Researcher: The target is a plasmid stabilization protein from Verrucomicrobiaceae.

Target sequence: MTVHVLRSAHEDILKAARFYEKQEKGLGERVIAFLETEVMKLGETAGIHPVHRGFYRAVVQGAFPYYLIYYTVDSKGVHVRAILDHRRNPSKIRRRLRDV

Starting minibinder: MEEFFKKKVKKAAEAYGIEDPEEFVELTEKAIEAAEKDEEVFSFLMTVLINPNEKKLAAFSKLLKENGGKPITLEELKKVLEA

Backbone model:
């Protein structure tokens, strides 16, 4: 199944990169590669994750294990709408999901 | 275009043998800017760039050069993804 990354999720990946780059030079590039790999896995696993607030939600495991990937599925494939750090304020997560 | 993303695009161009990686980055940036208000074209551009291979990037590079700054159509991107 083809995986599409909406502009909102692309910006979330870049936000993650900026956050980790401040902690250590080079971590920004590493988190981008990691999140893109996790996103691409959804082409195989789409639709198996629990639904939260109208979106499928995948919990990311591995090197950067605090991200939630919110996505939808239709005839064109998987649409990744948000990639959010679940340690953040839950009300901010809810606000983001209203907008995507 | 964000510096992290530019660096990623350049590294992919170098890894897959694109002749002029700097030009490829510039043309890619213009294509993304041209897709600013077209979510579907934007998402298909990202699909090409997130999981690249030699054939897809070669087809994409050729498309970028031939397009002459015009917005890339969804049909053109679908052909790249089938490469």
């Amino acid at each position: 199944m083809t995986v599409h990354v909406l502009r909102s999720a692309h910006e979330d990946i870049l936000k993650a990169a900026r956050f980790y780059e401040k902690q250590e030079k080079g971590l920004g590039e590493r988190v981008i590669a990691f999140l893109e790999t996790e996103v691409m896995k959804l082409g195989e696993t789409a639709g198996i994750h629990p639904v939260h607030r109208g979106f499928y939600r995948a919990v990311v495991q591995g090197a950067f294990p605090y991200y939630l990937i919110y996505y939808t599925v239709d005839s064109k494939g998987v649409h990744v709408r948000a990639i959010l750090d679940h340690r953040r304020n839950p009300s901010k997560i809810r606000r983001r999901l209203r907008d995507v | 275009m964000e510096e992290f993303f530019k660096k990623k695009v350049k590294k992919a161009a170098e890894a897959y043998g694109i002749e002029d990686p700097e030009e490829f980055v510039e043309l890619t940036e213009k294509a993304i800017e041209a897709a600013e208000k077209d979510e579907e074209v934007f998402s298909f551009l990202m699909t090409v760039l997130i999981n690249p291979n030699e054939k897809k990037l070669a087809a994409f590079s050729k498309l970028l050069k031939e397009n002459g700054g015009k917005p890339i159509t969804l049909e053109e991107l679908k052909k790249v993804l089938e490469a």

All structures and binding changes here are computed predictions, not measurements.

In the first step, does the binder hold more tightly or more loosely with E39->M/E40->Q?

Modeller: Far more loosely, by prediction. Both glutamates sit in the binder's third helix. E39 touches target L6 and hydrogen-bonds to the backbone of target R7, while E40 forms a salt bridge with target K76. The variant cannot be placed reliably, and either swap could be responsible.

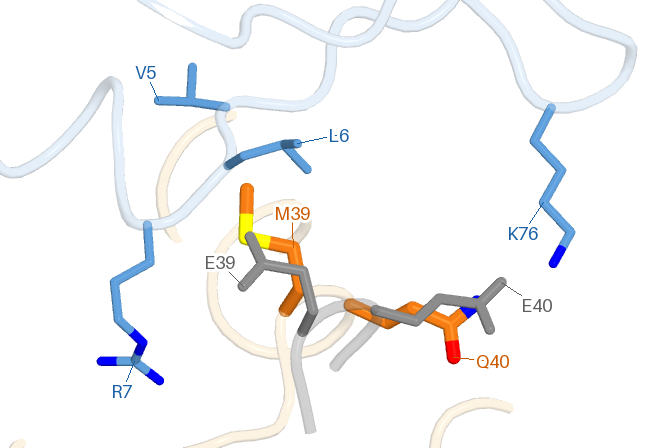
E39->M/E40->Q overlaid on the parent's pose near target L6, R7 and K76, with old side chains gray, new ones orange and target residues blue. These views use one predicted model apiece and draw its polar contacts as dashes; a bond that most other predictions lack is treated as absent in the text.

Researcher: Does F42->N improve binding, or is it a liability?

Modeller: It is a severe predicted liability. F42, also in helix 3, rests against target L6, R7 and H10. With asparagine the binding position becomes uncertain, probably because a small polar group cannot cover that surface.

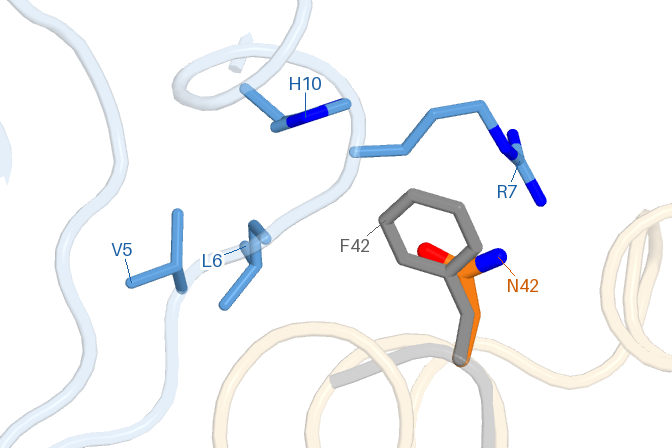
F42->N beside target L6, R7 and H10.

Researcher: Is F4->L/M46->Q a stronger binder than the parent?

Modeller: No, it is modelled as equivalent. In helix 1, F4 spans target A17, R18, E21, G28 and I32, of which leucine keeps only A17 and E21. In helix 3, Q46 retains methionine's contact with target H10 and adds a hydrogen bond to it. The swaps may offset each other, or both may matter little.

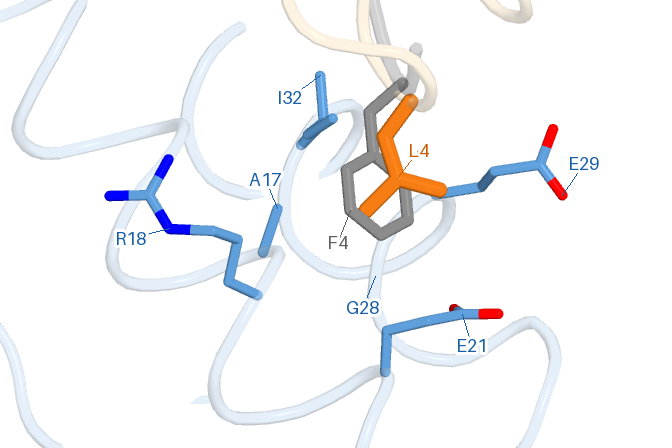
F4->L among target A17, R18, E21 and I32.

Researcher: Should K11->Y/M46->V count as a gain of binding?

Modeller: No, it is expected to lose binding. Tyrosine gives up the helix 1 lysine's salt bridge to target E29 and finds no lasting partner. V46 touches target V5 as well as H10, but binder T47 loses its hydrogen bond to target H4. The missing polar links may explain the decline.

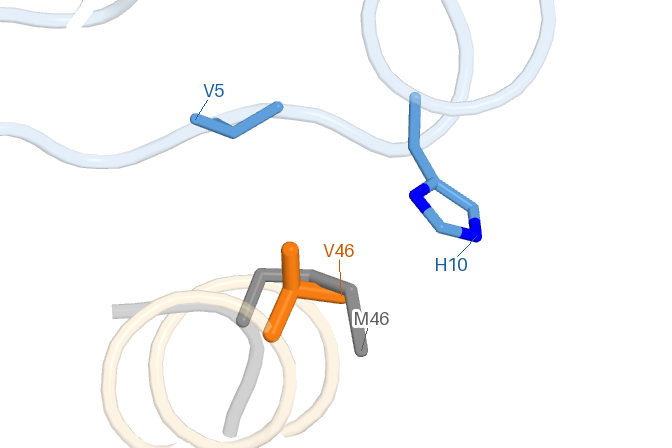
M46->V beside target V5 and H10.

Researcher: Would F42->E make a stronger or a weaker candidate?

Modeller: Much weaker, the prediction suggests, with no dependable placement. Although target R7 is nearby, a negative charge apparently cannot replace the ring's broad nonpolar contact.

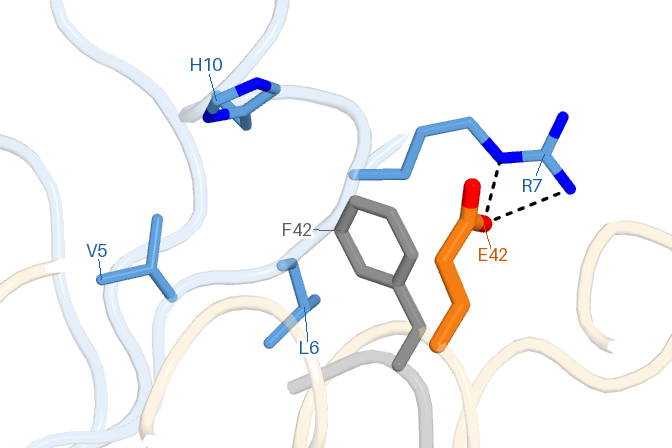
F42->E beside target L6, R7 and H10.

Researcher: Is E39->Y/F44->Y better, worse or the same?

Modeller: Worse, as computed. Y39 still touches target L6 but loses the hydrogen bond to the target R7 backbone. In the same helix, Y44 leans on target H4 as phenylalanine does. The lost bond is a plausible cause, though neither swap is isolated.

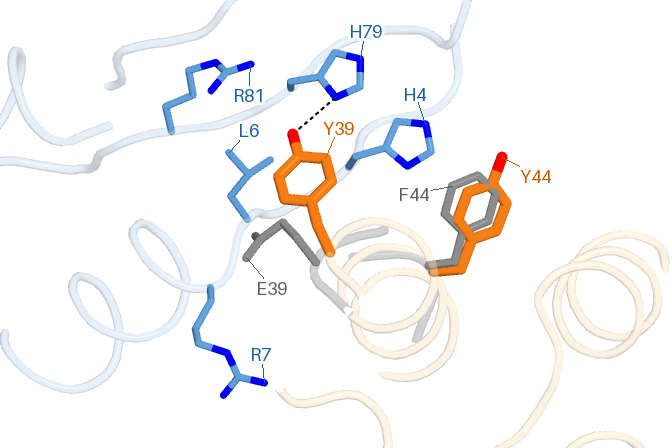
E39->Y/F44->Y near target H4, L6 and R7.

Researcher: Does K11->Y/E40->M bind more tightly or more loosely?

Modeller: More loosely, in the model. Y11 again fails to engage target E29, and M40 lies against target K76 without pairing with its charge. Two salt bridges disappear together, so their separate costs are unknown.

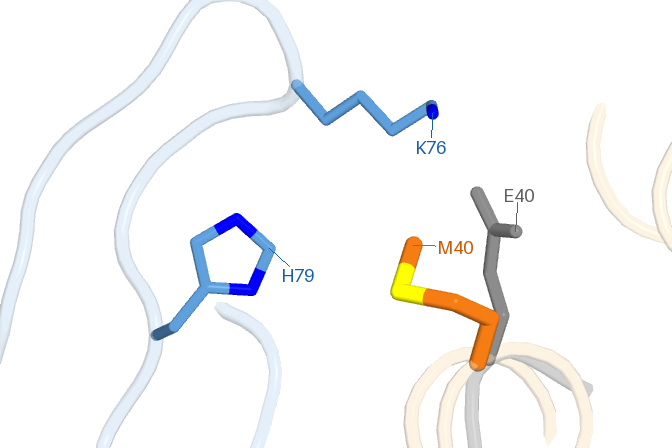
E40->M near target K76 and H79.

Researcher: Is F4->P/E39->D an improvement or a liability?

Modeller: Neither; it is predicted to be neutral. Proline touches target A17, E21, G28 and E29, while binder F5 gains contact with target L14 and I32. D39 trades glutamate's contacts for a salt bridge to target R7, so keeping an acid here may preserve a useful link.

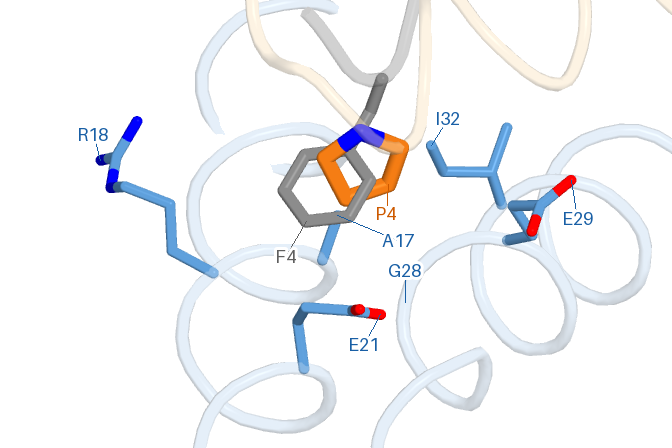
F4->P among target A17, E21, G28 and E29.

Researcher: Is F4->L/F42->V stronger than the parent?

Modeller: No, it is modelled as far weaker, with no trustworthy arrangement. L4 is tolerated alongside Q46, so suspicion falls on V42. Valine is nonpolar but probably too small to replace the ring.

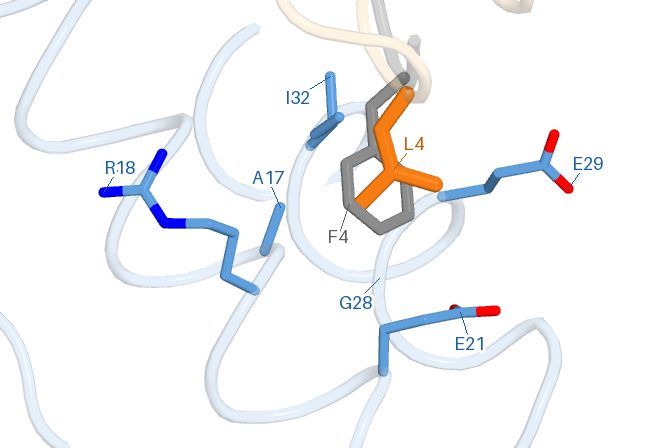
F4->L near target A17, R18, E21 and I32.

Researcher: Does F5->Y/T47->A gain binding?

Modeller: Yes, a gain is predicted, and this becomes the parent. In helix 1, Y5 keeps the ring contact with target H10. A47 gives up threonine's hydrogen bonds to target H4 and the V3 backbone, and simply rests against H4. Binder M46 now reaches target V5, and binder I50 reaches target V39. Helix 3 may fit more snugly, but neither swap can take sole credit.

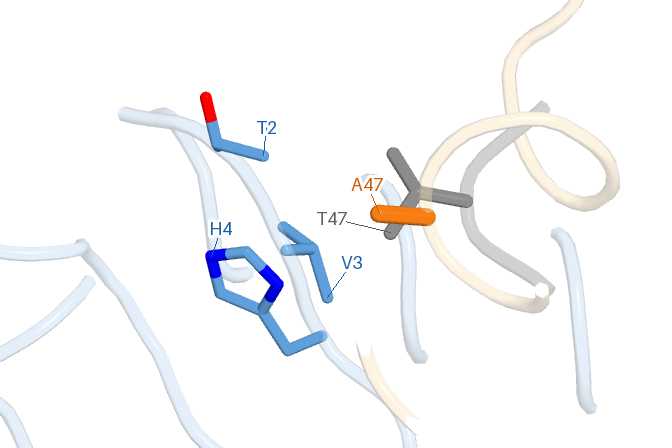
T47->A beside target T2, V3 and H4.

Researcher: Would F4->R be a stronger or a weaker candidate?

Modeller: Stronger, according to the model, so it is carried forward. Arginine lies along target E21, G28, E29 and I32 and forms a salt bridge with E21. Its long chain and positive tip seem to suit this partly acidic patch. Binder Y5 also gains contact with target L14 and I32, plus a hydrogen bond to target E36.

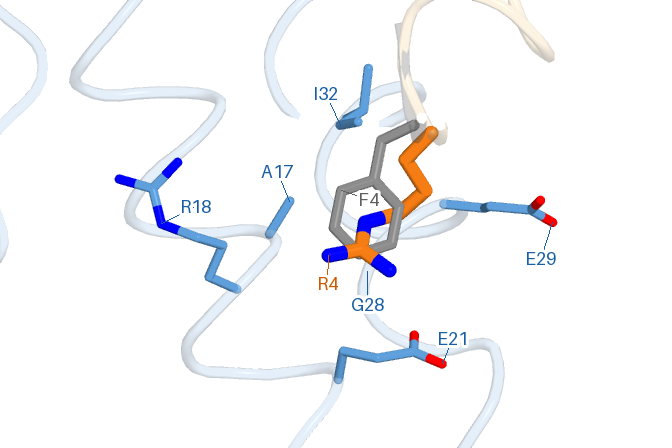
F4->R among target E21, G28, E29 and I32.

Researcher: How does E2->P/K11->A compare with that parent?

Modeller: It is computed to be far worse, and its position on the target is unresolved. E2, in the opening loop, touches target L14 and forms a salt bridge with target R18, which proline cannot do. K11 only grazes target E29 in this parent, so losing E2 is the likelier cause.

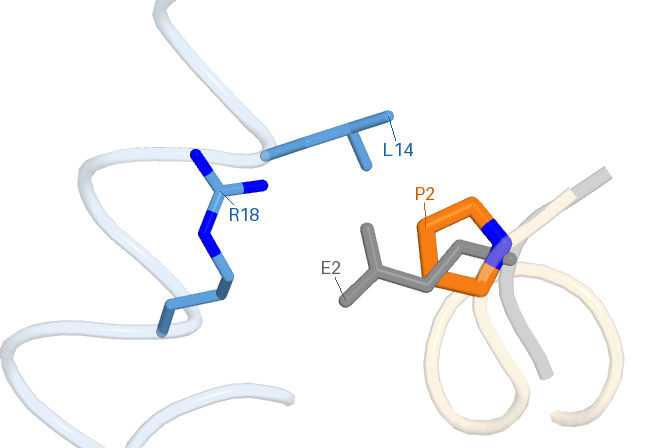
E2->P near target L14 and R18.

Researcher: Is binding tighter or looser with Y5->H?

Modeller: Predicted binding is much looser, with no reliable fit. Y5 touches target H10, L14, I32 and E36 and hydrogen-bonds to E36. Histidine's smaller, more polar ring probably cannot span that patch.

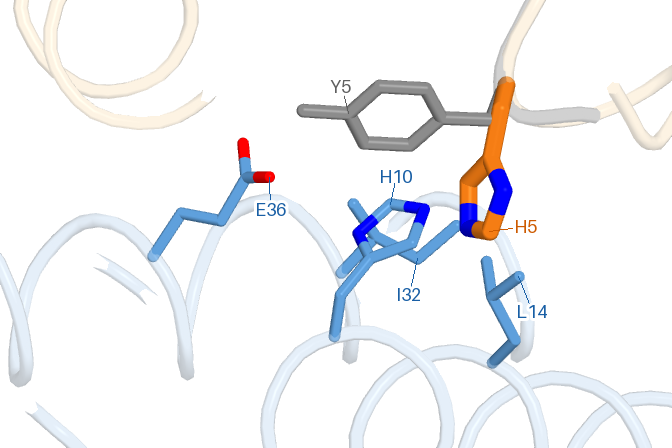
Y5->H overlaid on the parent's pose near target H10, L14, I32 and E36.

Researcher: Does E40->Q alone help or hurt?

Modeller: It hurts badly in the prediction, leaving the placement in doubt. Glutamine keeps the shape but lacks the charge that pairs with target K76. That salt bridge likely matters, although it may not be the whole explanation, since the earlier M40 variant loses it and still finds a position.

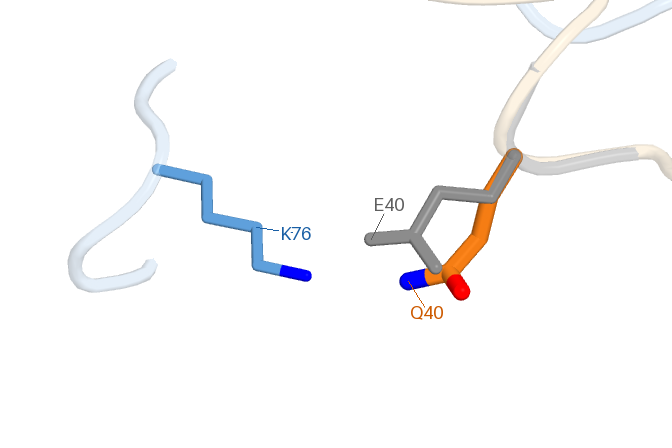
E40->Q overlaid on the parent's pose beside target K76.

Researcher: Is Y5->F/E40->R a stronger binder?

Modeller: No, it is expected to be far weaker, and no clear complex emerges. F5 lacks the hydroxyl that bonds to target E36, while R40 would put a positive charge beside target K76. Phenylalanine is the starting residue at 5, so the charge reversal is more suspect.

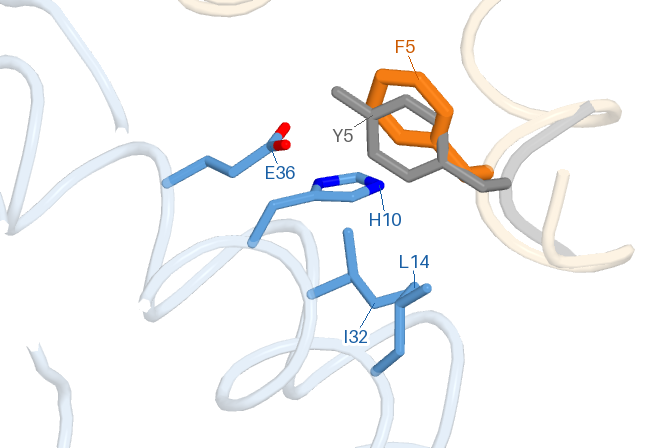
Y5->F overlaid on the parent's pose near target H10, L14, I32 and E36.

Researcher: Should K7->R/K8->H count as a gain?

Modeller: Yes, it gains modelled binding and becomes the parent. Both sit in helix 1. Binder R7 keeps lysine's salt bridge to target E29. H8 replaces a salt bridge to target E36 with a hydrogen bond and nestles against target I32, A33 and E36, while binder Y5 lets go of I32 and E36. The histidine's wider contact may help, but arginine could contribute too.

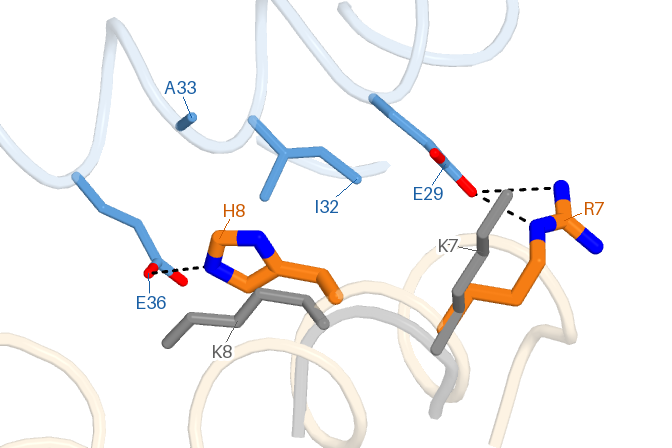
K7->R/K8->H beside target E29, I32, A33 and E36.

Researcher: Would A47->V be stronger or weaker?

Modeller: Weaker, the calculation suggests. Valine touches target T2 as well as H4, but nearby contacts shift. Binder S43 moves from target L6 to H4, binder I50 from target V39 to M40, and binder L81 leaves target T2. The branched side chain may nudge helix 3 out of its preferred position.

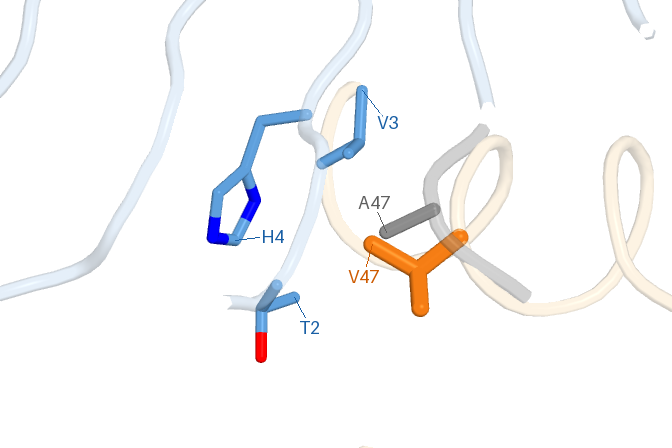
A47->V beside target T2, V3 and H4.

Researcher: Which design is best overall?

Modeller: The one carrying F4->R/F5->Y/K7->R/K8->H/T47->A. It is predicted to bind far better than the start, with a confidently modelled interface.

Final sequence: MEERYKRHVKKAAEAYGIEDPEEFVELTEKAIEAAEKDEEVFSFLMAVLINPNEKKLAAFSKLLKENGGKPITLEELKKVLEA

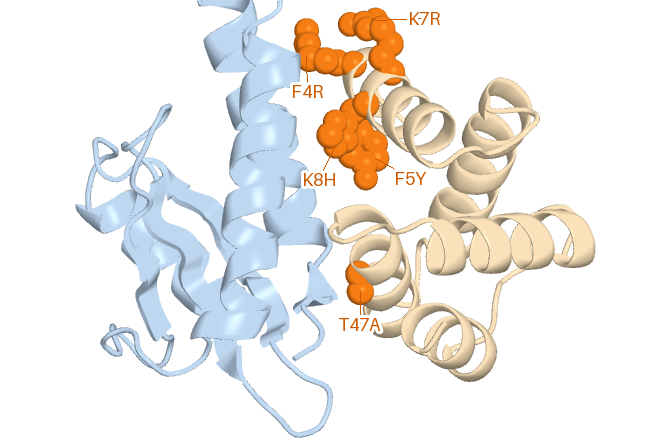
The final complex, with the target pale blue, the binder pale orange and the side chains that differ from the start as orange spheres.

Researcher: What does this target want from a binder?

Modeller: In binder helix 3, the predictions favor a large ring at 42 against target L6, R7 and H10, glutamate at 40 facing target K76, and an acid at 39 near target R7. Small alanine suits position 47, beside target H4.

In helix 1, they favor arginine at 4 near target E21, tyrosine at 5 against target H10 and L14, positive residues at 7 and 11 facing target E29, and histidine at 8 beside target E36. Glutamate at 2 pairs with target R18. Support for positions 2, 7, 8, 11 and 39 comes only from combined swaps.

They disfavor small or polar residues at 42, removing or reversing the charge at 40, histidine at 5 and valine at 47.